# A nanobody against a bacterial 7,8-dihydroneopterin aldolase

A cysteine lay at the heart of the site on the target, bacterial 7,8-dihydroneopterin aldolase, sharing a helix with an aspartate and a glutamate. The binder was a nanobody, numbered sequentially along its chain. All structures, and all verdicts on how an edit affected binding, came from computation rather than measurement.

Target: MRARRGADGGPGYRGAVTVTVELYGLEVAGAHGVEEEERRRPQPFLYDLWLEVPDAATSDRLEATVDYRDVVSCVQEVSAGRQFQLLEAMAAAVADALVDGFELEAARVRVRKPSVRLEASVEWTAATVERRRP

Starting nanobody: EVQLVESGGGLVQPGGSLRLSCTASGMTGTVIRWGWYRQAPGNQRELAATISKGGDARYADSVKGRFTISRDKNTVYLQMNSLKPEDTAVYYCHLRLINPGIRAYNYWGQGTQVTVSS

Structure prediction before any mutation:
């Protein structure tokens, strides 16, 4: 008997569909910065998120995907839970919390600092960190 | 250390009602979301109901209109009405939280059996 053809073009061809859920420009005030003066008052930071969700999320079922409101709460709690000096530490902490808390395949997090003061005209500086599930 | 203790399961006739409770102890941090999941023999665990920190409740289509999730402090409830044999499963409490160390955690209870049989 000949091998059956699968609907996806071959036997065992059930590779994961990578779905990225995105959130841009989440503004969260936080008392972060290298200088002590920066840490005395909250400043606006913008978070951009790329969340790789498990393949089951393509099932069009609410329980199979990530709720943006829970993600926002997570970012806000990470920011409020500690003062950070470096953007890369902020981005890493958020990425870790999102991967672990939402059981994501990966989270890429960019933290933008629009209130930066440099001798040149700069709109913002940023750090981007990606964490993958181990 | 967070512990989840479920109660309220049991044997009930079709059309009956049960109320499940799940109490968290040892909690430090902020609740993001509570959930009730269920697993029938031979099946994968599936969501039945969930409720956010802010009180937004959502339900699987198979239980909508019959089940009601609610919370009070460290306890989450699942009121199950008009029970059907298809609702027979082990029901698991789930909690997602962020603790003061800026870590996110998912906790699961050990499960409580619900059996709907005439």
């Amino acid at each position: 008997m000949r091998a059956r053809r699968g609907a996806d073009g071959g036997p065992g061809y059930r590779g994961a569909v990578t779905v990225t859920v995105e959130l841009y420009g989440l503004e969260v005030a936080g008392a972060h910065g290298v200088e002590e003066e920066e840490r005395r008052r909250p400043q606006p930071f913008l978070y951009d998120l790329w969340l790789e969700v498990p393949d089951a999320a393509t099932s069009d079922r609410l329980e199979a995907t990530v709720d943006y409101r829970d993600v926002v709460s997570c970012v806000q709690e990470v920011s409020a839970g500690r003062q950070f000096q470096l953007l890369e530490a902020m981005a890493a902490a958020v990425a870790d919390a999102l991967v672990d808390g939402f059981e994501l395949e990966a989270a890429r997090v960019r933290v933008r600092k629009p209130s930066v003061r440099l001798e040149a005209s700069v709109e913002w500086t940023a750090a981007t960190v990606e964490r993958r599930r181990p | 250390e967070v512990q989840l203790v479920e109660s309220g399961g049991g044997l009930v006739q079709p059309g009956g009602s049960l109320r499940l409770s799940c109490t968290a102890s040892g909690m430090t941090g902020t609740v993001i979301r509570w959930g009730w999941y269920r697993q029938a023999p031979g099946n994968q665990r599936e969501l039945a109901a969930t409720i956010s920190k802010g009180g937004d409740a959502r339900y699987a289509d198979s239980v909508k209109g019959r089940f009601t999730i609610s919370r009070d402090k460290n306890t989450v409830y699942l009121q199950m009405n008009s029970l059907k044999p298809e609702d027979t499963a082990v029901y698991y409490c789930h909690l997602r939280l962020i603790n003061p160390g800026i870590r996110a955690y998912n906790y699961w209870g050990q499960g409580t059996q619900v059996t709907v049989s005439s």

Initially, the binder's R33, R58 and R96 formed salt bridges in the target's D67/D70 patch, while binder K53 paired with target E77. CDR3 laid I98, I102 and A104 against a surface including target C74, V78 and A97. Each step edited the working design, the best so far, and was compared with it.

## 1. G54N

G54N, in CDR2, ranked higher and entered the working design. Neither glycine nor asparagine held a lasting contact with the target. Elsewhere, binder D56 moved away from the like-charged target D67 and lost packing against target R69, while binder N106 reached target E103. Eased repulsion may have helped, but no direct contact explained the gain.

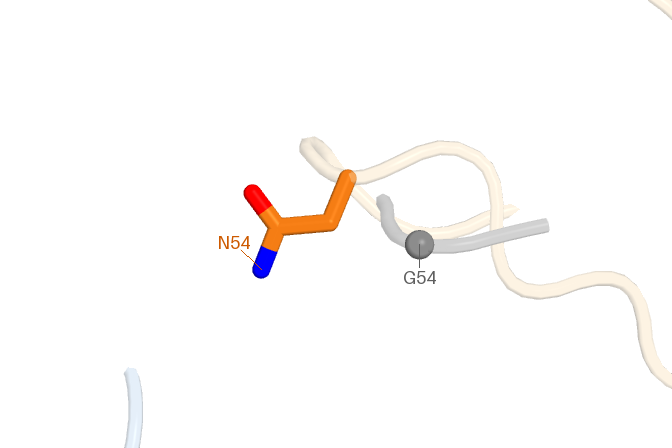
G54N, with no target residue near enough to draw; close-ups show the old side chain in gray, the new in orange and target residues in blue. Dashes in these pictures mark polar contacts in a single prediction; the text follows the consensus of the predictions, so the two can differ.

## 2. I98R

I98R, in CDR3, ranked far lower and was discarded. The isoleucine had rested against target C74 and E77, whereas the variant could not be placed reliably. Despite the nearby acid, this spot probably suited a compact hydrocarbon better than a long, charged side chain.

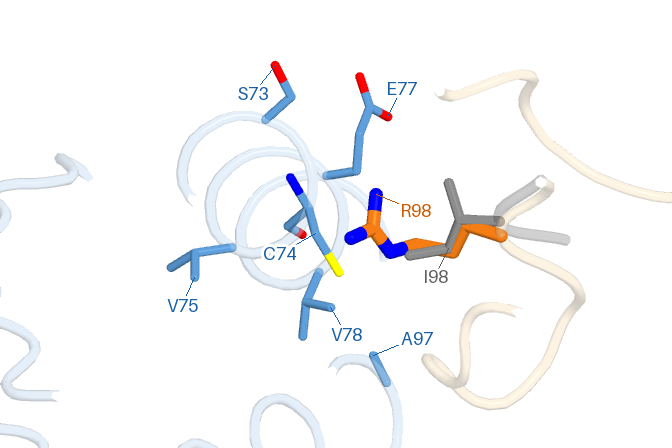
I98R laid onto the earlier pose, with target S73, C74, V75, E77, V78 and A97.

## 3. A104V

A104V was predicted to be helpful and was kept. The CDR3 alanine had touched target A97, and valine extended the contact to target G101, plausibly filling space over these small residues. Binder I32 also moved from target S73 to C74, while binder N106 lost its hold on target D100 and E103.

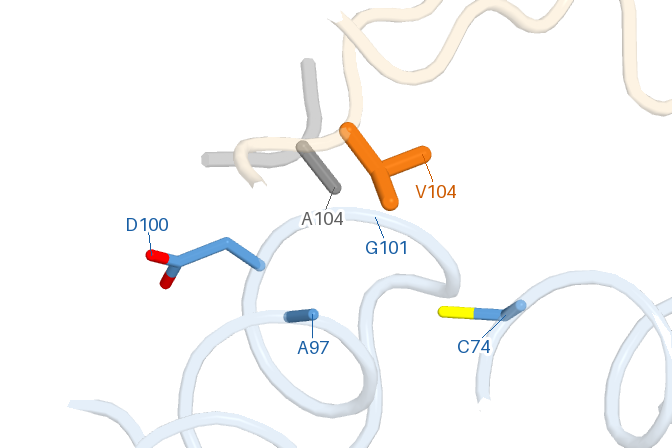
A104V with target C74, A97, D100 and G101.

## 4. T30F

With T30F, in CDR1, the design ranked lower, so threonine stayed. Both side chains lay against target E77, and the contacts did not explain the decline. An aromatic ring may simply be a poorer neighbor for a carboxylate than a small polar group.

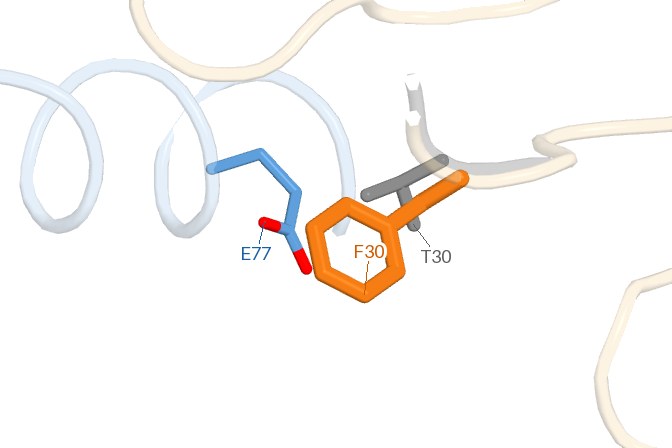
T30F beside target E77.

## 5. R96P

R96P was predicted to be very harmful and was dropped. The CDR3 arginine had formed a salt bridge with target D70, hydrogen-bonded to the target's G101 backbone and leaned on its F102. No dependable complex emerged with proline, which lacks that reach and may have distorted the base of the loop.

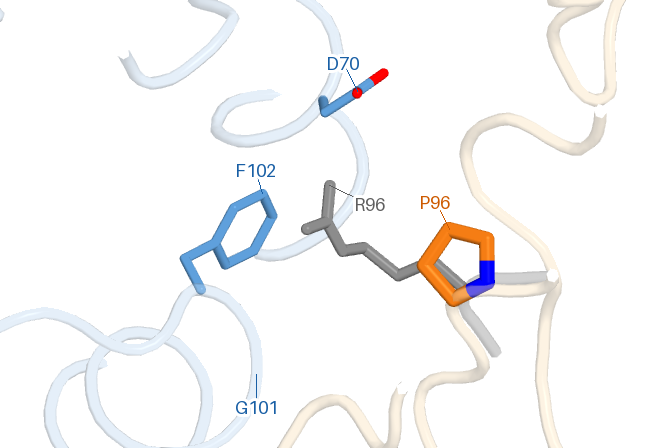
R96P laid onto the earlier pose, with target D70, G101 and F102.

## 6. K53D

K53D, in CDR2, ranked much lower and was rejected. Lysine had paired with target E77, and the variant had no trustworthy binding mode. Setting one carboxylate opposite another probably turned attraction into repulsion.

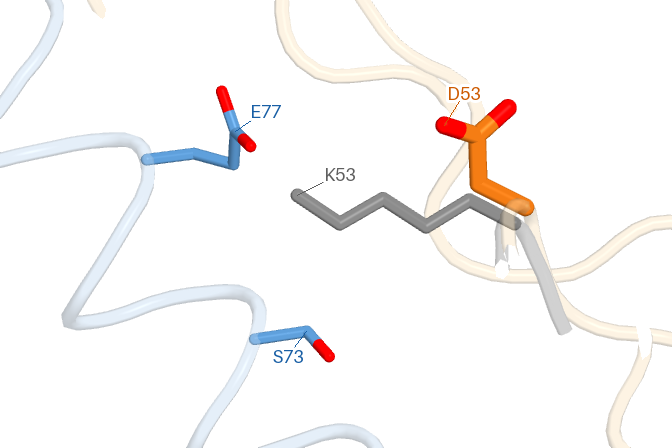
K53D with target S73 and E77.

## 7. R33Y/I102G/R103F

Together, R33Y/I102G/R103F ranked lower, and none was retained. In CDR1, tyrosine exchanged the arginine's salt bridge to target D70 for contact with target F102. In CDR3, glycine gave up the isoleucine's packing on target V78 and G81, and position 103 went from grazing target D100 to grazing target R82. The binder also shifted on the target. Losing either the charge pair or the nonpolar cover could have mattered.

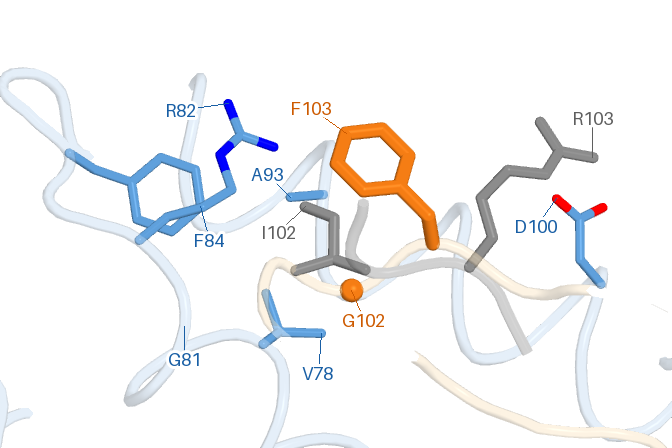
I102G/R103F with target V78, G81, R82, F84, A93 and D100.

## 8. R96M/G101D

R96M/G101D, both in CDR3, ranked far higher and became the working design. Methionine surrendered the salt bridge to target D70 and the backbone hydrogen bond, but fitted against target G101 and F102. The new binder D101 only brushed target R82, where glycine had made no lasting contact. Binder I98 also gained target V78.

The arginine's charge was therefore dispensable in this combination. A flexible nonpolar chain may suit the target's phenylalanine, and the aspartate may complement its arginine, but neither edit was tested alone.

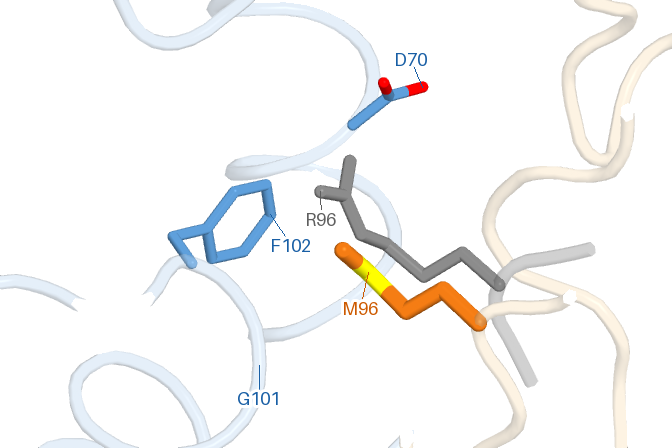
R96M with target D70, G101 and F102.

## 9. S52K

S52K, in CDR2, was predicted to be harmful and was set aside. Serine had scarcely reached target D70. Lysine formed a salt bridge with it but also approached the positive target R69, which lost its pairing with binder D56. Binder M96 slipped off target G101 as well. The new bridge apparently did not repay the disturbance around it.

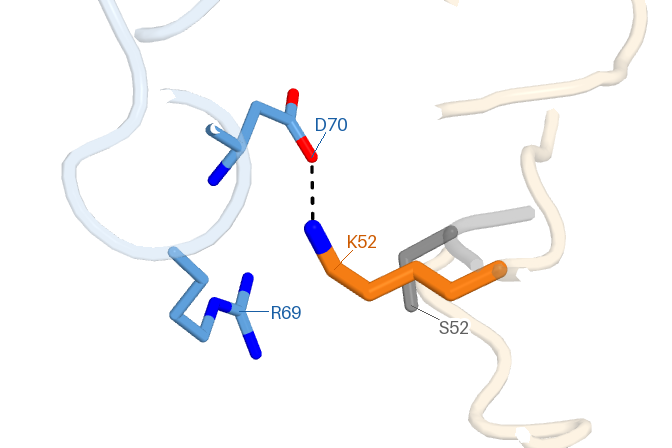
S52K with target R69 and D70.

## 10. K53P/V104F/N106D

The combination K53P/V104F/N106D ranked far lower and was abandoned. The original residues had supplied, respectively, a salt bridge to target E77, packing on target A97 and G101, and hydrogen bonds to the target backbone at D100 and G101. The variant's placement was uncertain. Proline's rigidity, phenylalanine's bulk and aspartate's inability to donate a side-chain hydrogen bond were all possible causes.

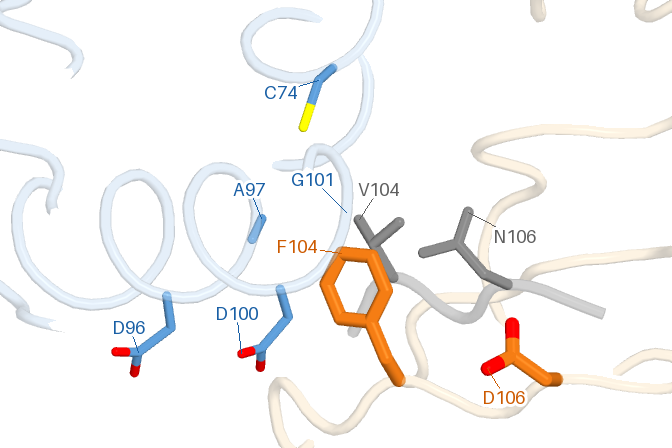
V104F/N106D with target C74, D96, A97, D100 and G101.

## 11. N106Q

N106Q, in CDR3, ranked lower, leaving asparagine in place. Glutamine kept the hydrogen bond to the target's G101 backbone but lost that to D100. Binder M96, I98 and I102 also lost contact with target G101, V78 and F84, respectively. The extra methylene may have nudged the loop out of register.

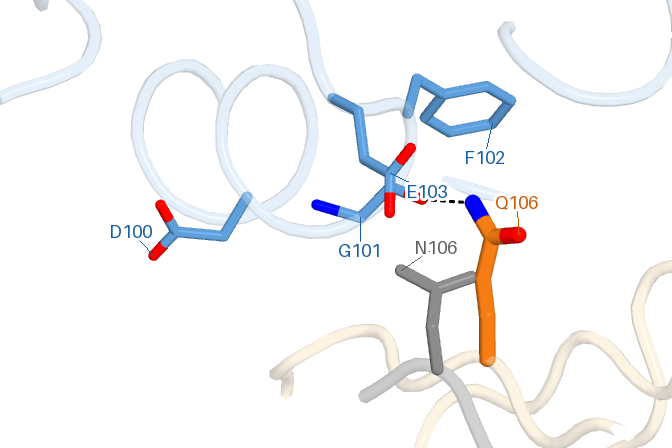
N106Q with target D100, G101, F102 and E103.

## 12. R58S/I98L/N106G

R58S/I98L/N106G was predicted to be strongly harmful and was not adopted. Binder R58, in CDR2, had lain along target L62, D67 and R69, pairing with D67. Binder I98 had covered target E77 and V78, and binder N106 had bonded to the target backbone. No reliable arrangement was found for the variant. Shortening residues 58 and 106 seemed a likelier cause than the conservative leucine, though the effects were not separated.

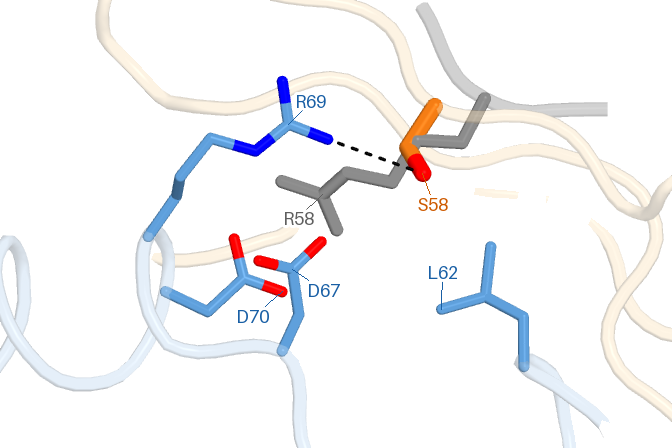
R58S with target L62, D67, R69 and D70.

## 13. R33K/N106Y

R33K/N106Y ranked much lower, and the working design stood. Binder R33 had paired with target D70 and binder N106 with the target's D100/G101 backbone, while the variant gave no credible complex. Lysine preserves charge but not arginine's broad hydrogen-bonding group, and tyrosine is much bulkier than asparagine. Either difference could have been responsible.

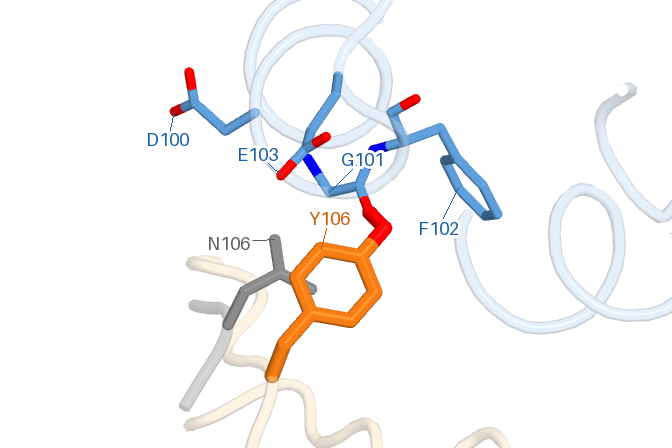
N106Y with target D100, G101, F102 and E103.

## 14. V104Y

V104Y was predicted to be very harmful, so valine remained. Valine's packing on target A97 and G101 disappeared, and tyrosine found no stable partner. Further away, binder R58 lost its salt bridge to target D67 and gained a hydrogen bond to the target's L62 backbone. The ring was probably too large for the space that valine filled.

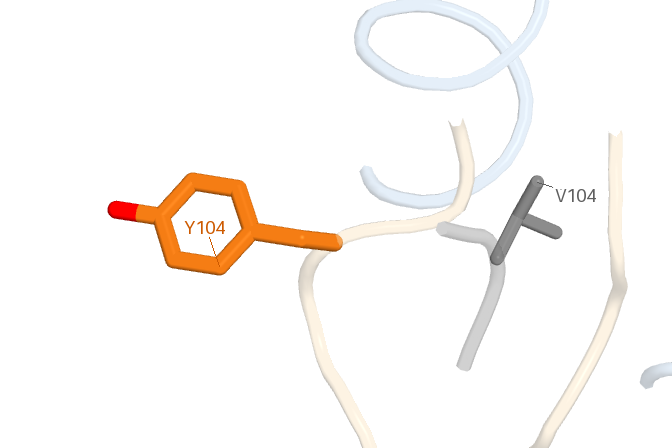
V104Y with the old binder laid onto the new pose and no target residue near enough to draw.

## 15. S52Y/V104T

The pair S52Y/V104T ranked far lower and was discarded. Tyrosine pressed against and hydrogen-bonded to target D70, which serine had only grazed. Threonine kept valine's contacts and added a hydrogen bond to the target's A97 backbone. However, binder I32, L47 and K53 lost packing with target D70, E63 and S73, respectively. Crowding at 52 or polarity at 104 may have outweighed the new bonds.

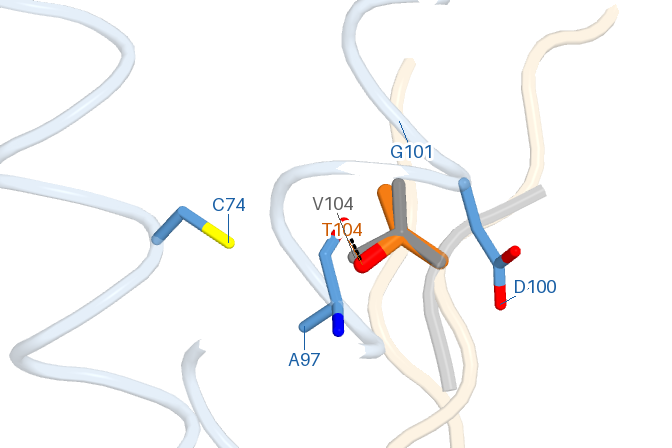
V104T with target C74, A97, D100 and G101.

## 16. R58M/M96Y

R58M/M96Y also ranked far lower and was dropped. Methionine at 58 still touched target L62 and D67 but could form no salt bridge. Tyrosine at 96 retained target G101 and F102 and bonded to the target's A97 backbone. The binder shifted, making new CDR3 contacts but lifting its I98 and I102 off target V78. The ring may have displaced the loop, although the loss of R58 could also have contributed.

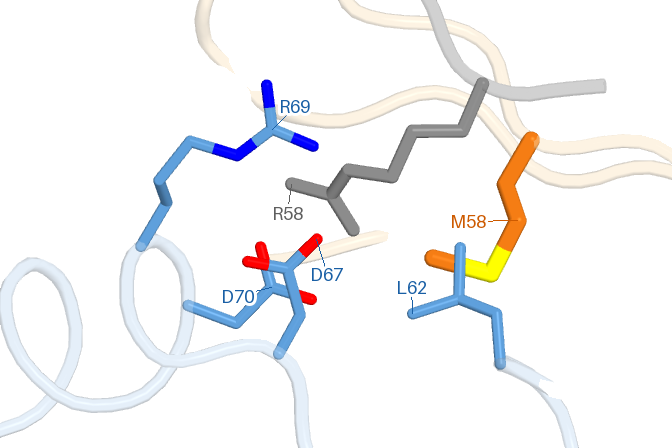
R58M with target L62, D67, R69 and D70.

## 17. S52N/K53S/I98L

S52N/K53S/I98L ranked higher and was carried forward. Where serine had only skimmed target D70, binder N52 hydrogen-bonded to it and to the target's R69 backbone, and lay against target S73. Binder S53 replaced the salt bridge to target E77 with a hydrogen bond, while L98 preserved the isoleucine's contacts with target E77 and V78. Binder N54 now bonded to target Q76, although binder D56 lost its salt bridge to target R69.

Short, neutral polar residues may have let CDR2 settle closer to the helix, but no edit could be credited individually. Evidently a positive charge at 53 was not essential, and leucine at 98 could be accommodated.

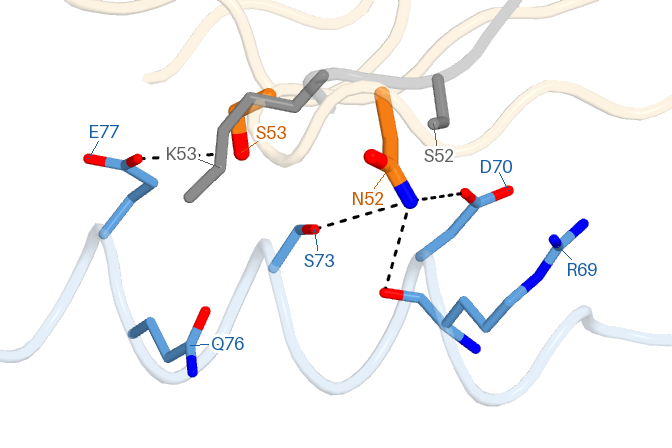
S52N/K53S with target R69, D70, S73, Q76 and E77.

The best design overall carried S52N/K53S/G54N/R96M/I98L/G101D/A104V. It ranked far higher than the starting nanobody, and its interface was predicted with confidence.

Final nanobody: EVQLVESGGGLVQPGGSLRLSCTASGMTGTVIRWGWYRQAPGNQRELAATINSNGDARYADSVKGRFTISRDKNTVYLQMNSLKPEDTAVYYCHLMLLNPDIRVYNYWGQGTQVTVSS

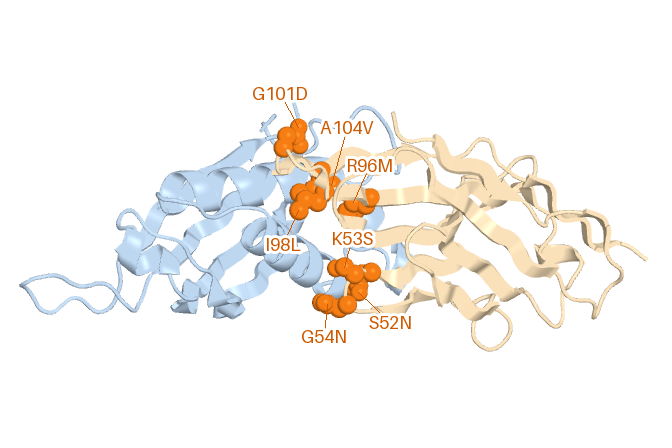
The final complex, with the target in pale blue, the binder in pale orange and side chains that differ from the start as orange spheres.

## What the predictions favor

Along the target helix from R69 to E77, the predictions favored short hydrogen-bonding side chains, supplied by binder N52, S53 and N54, with a small residue at 30. Binder R33 supplied a salt bridge to target D70, and R58 ended up lying along target L62, E63 and D67, bonded to the backbone of L62 and T65. Every variant replacing either arginine ranked lower, though always alongside other edits.

The adjoining surface favored moderately sized nonpolar residues: binder I32 on target C74, M96 on target G101 and F102, L98 on target V78, and V104 on target A97 and G101. At the margins, binder I102 covered target G81 and R82, and binder R103 paired with target D100. Asparagine at 106 appeared to have the length needed to bond to the target's D100/G101 backbone.

The predictions argued against an acid at binder position 53, lysine at 52, arginine at 98, proline at 96 and aromatic rings at 30 or 104. An added salt bridge or hydrogen bond was no guarantee of a higher rank when neighboring contacts were lost.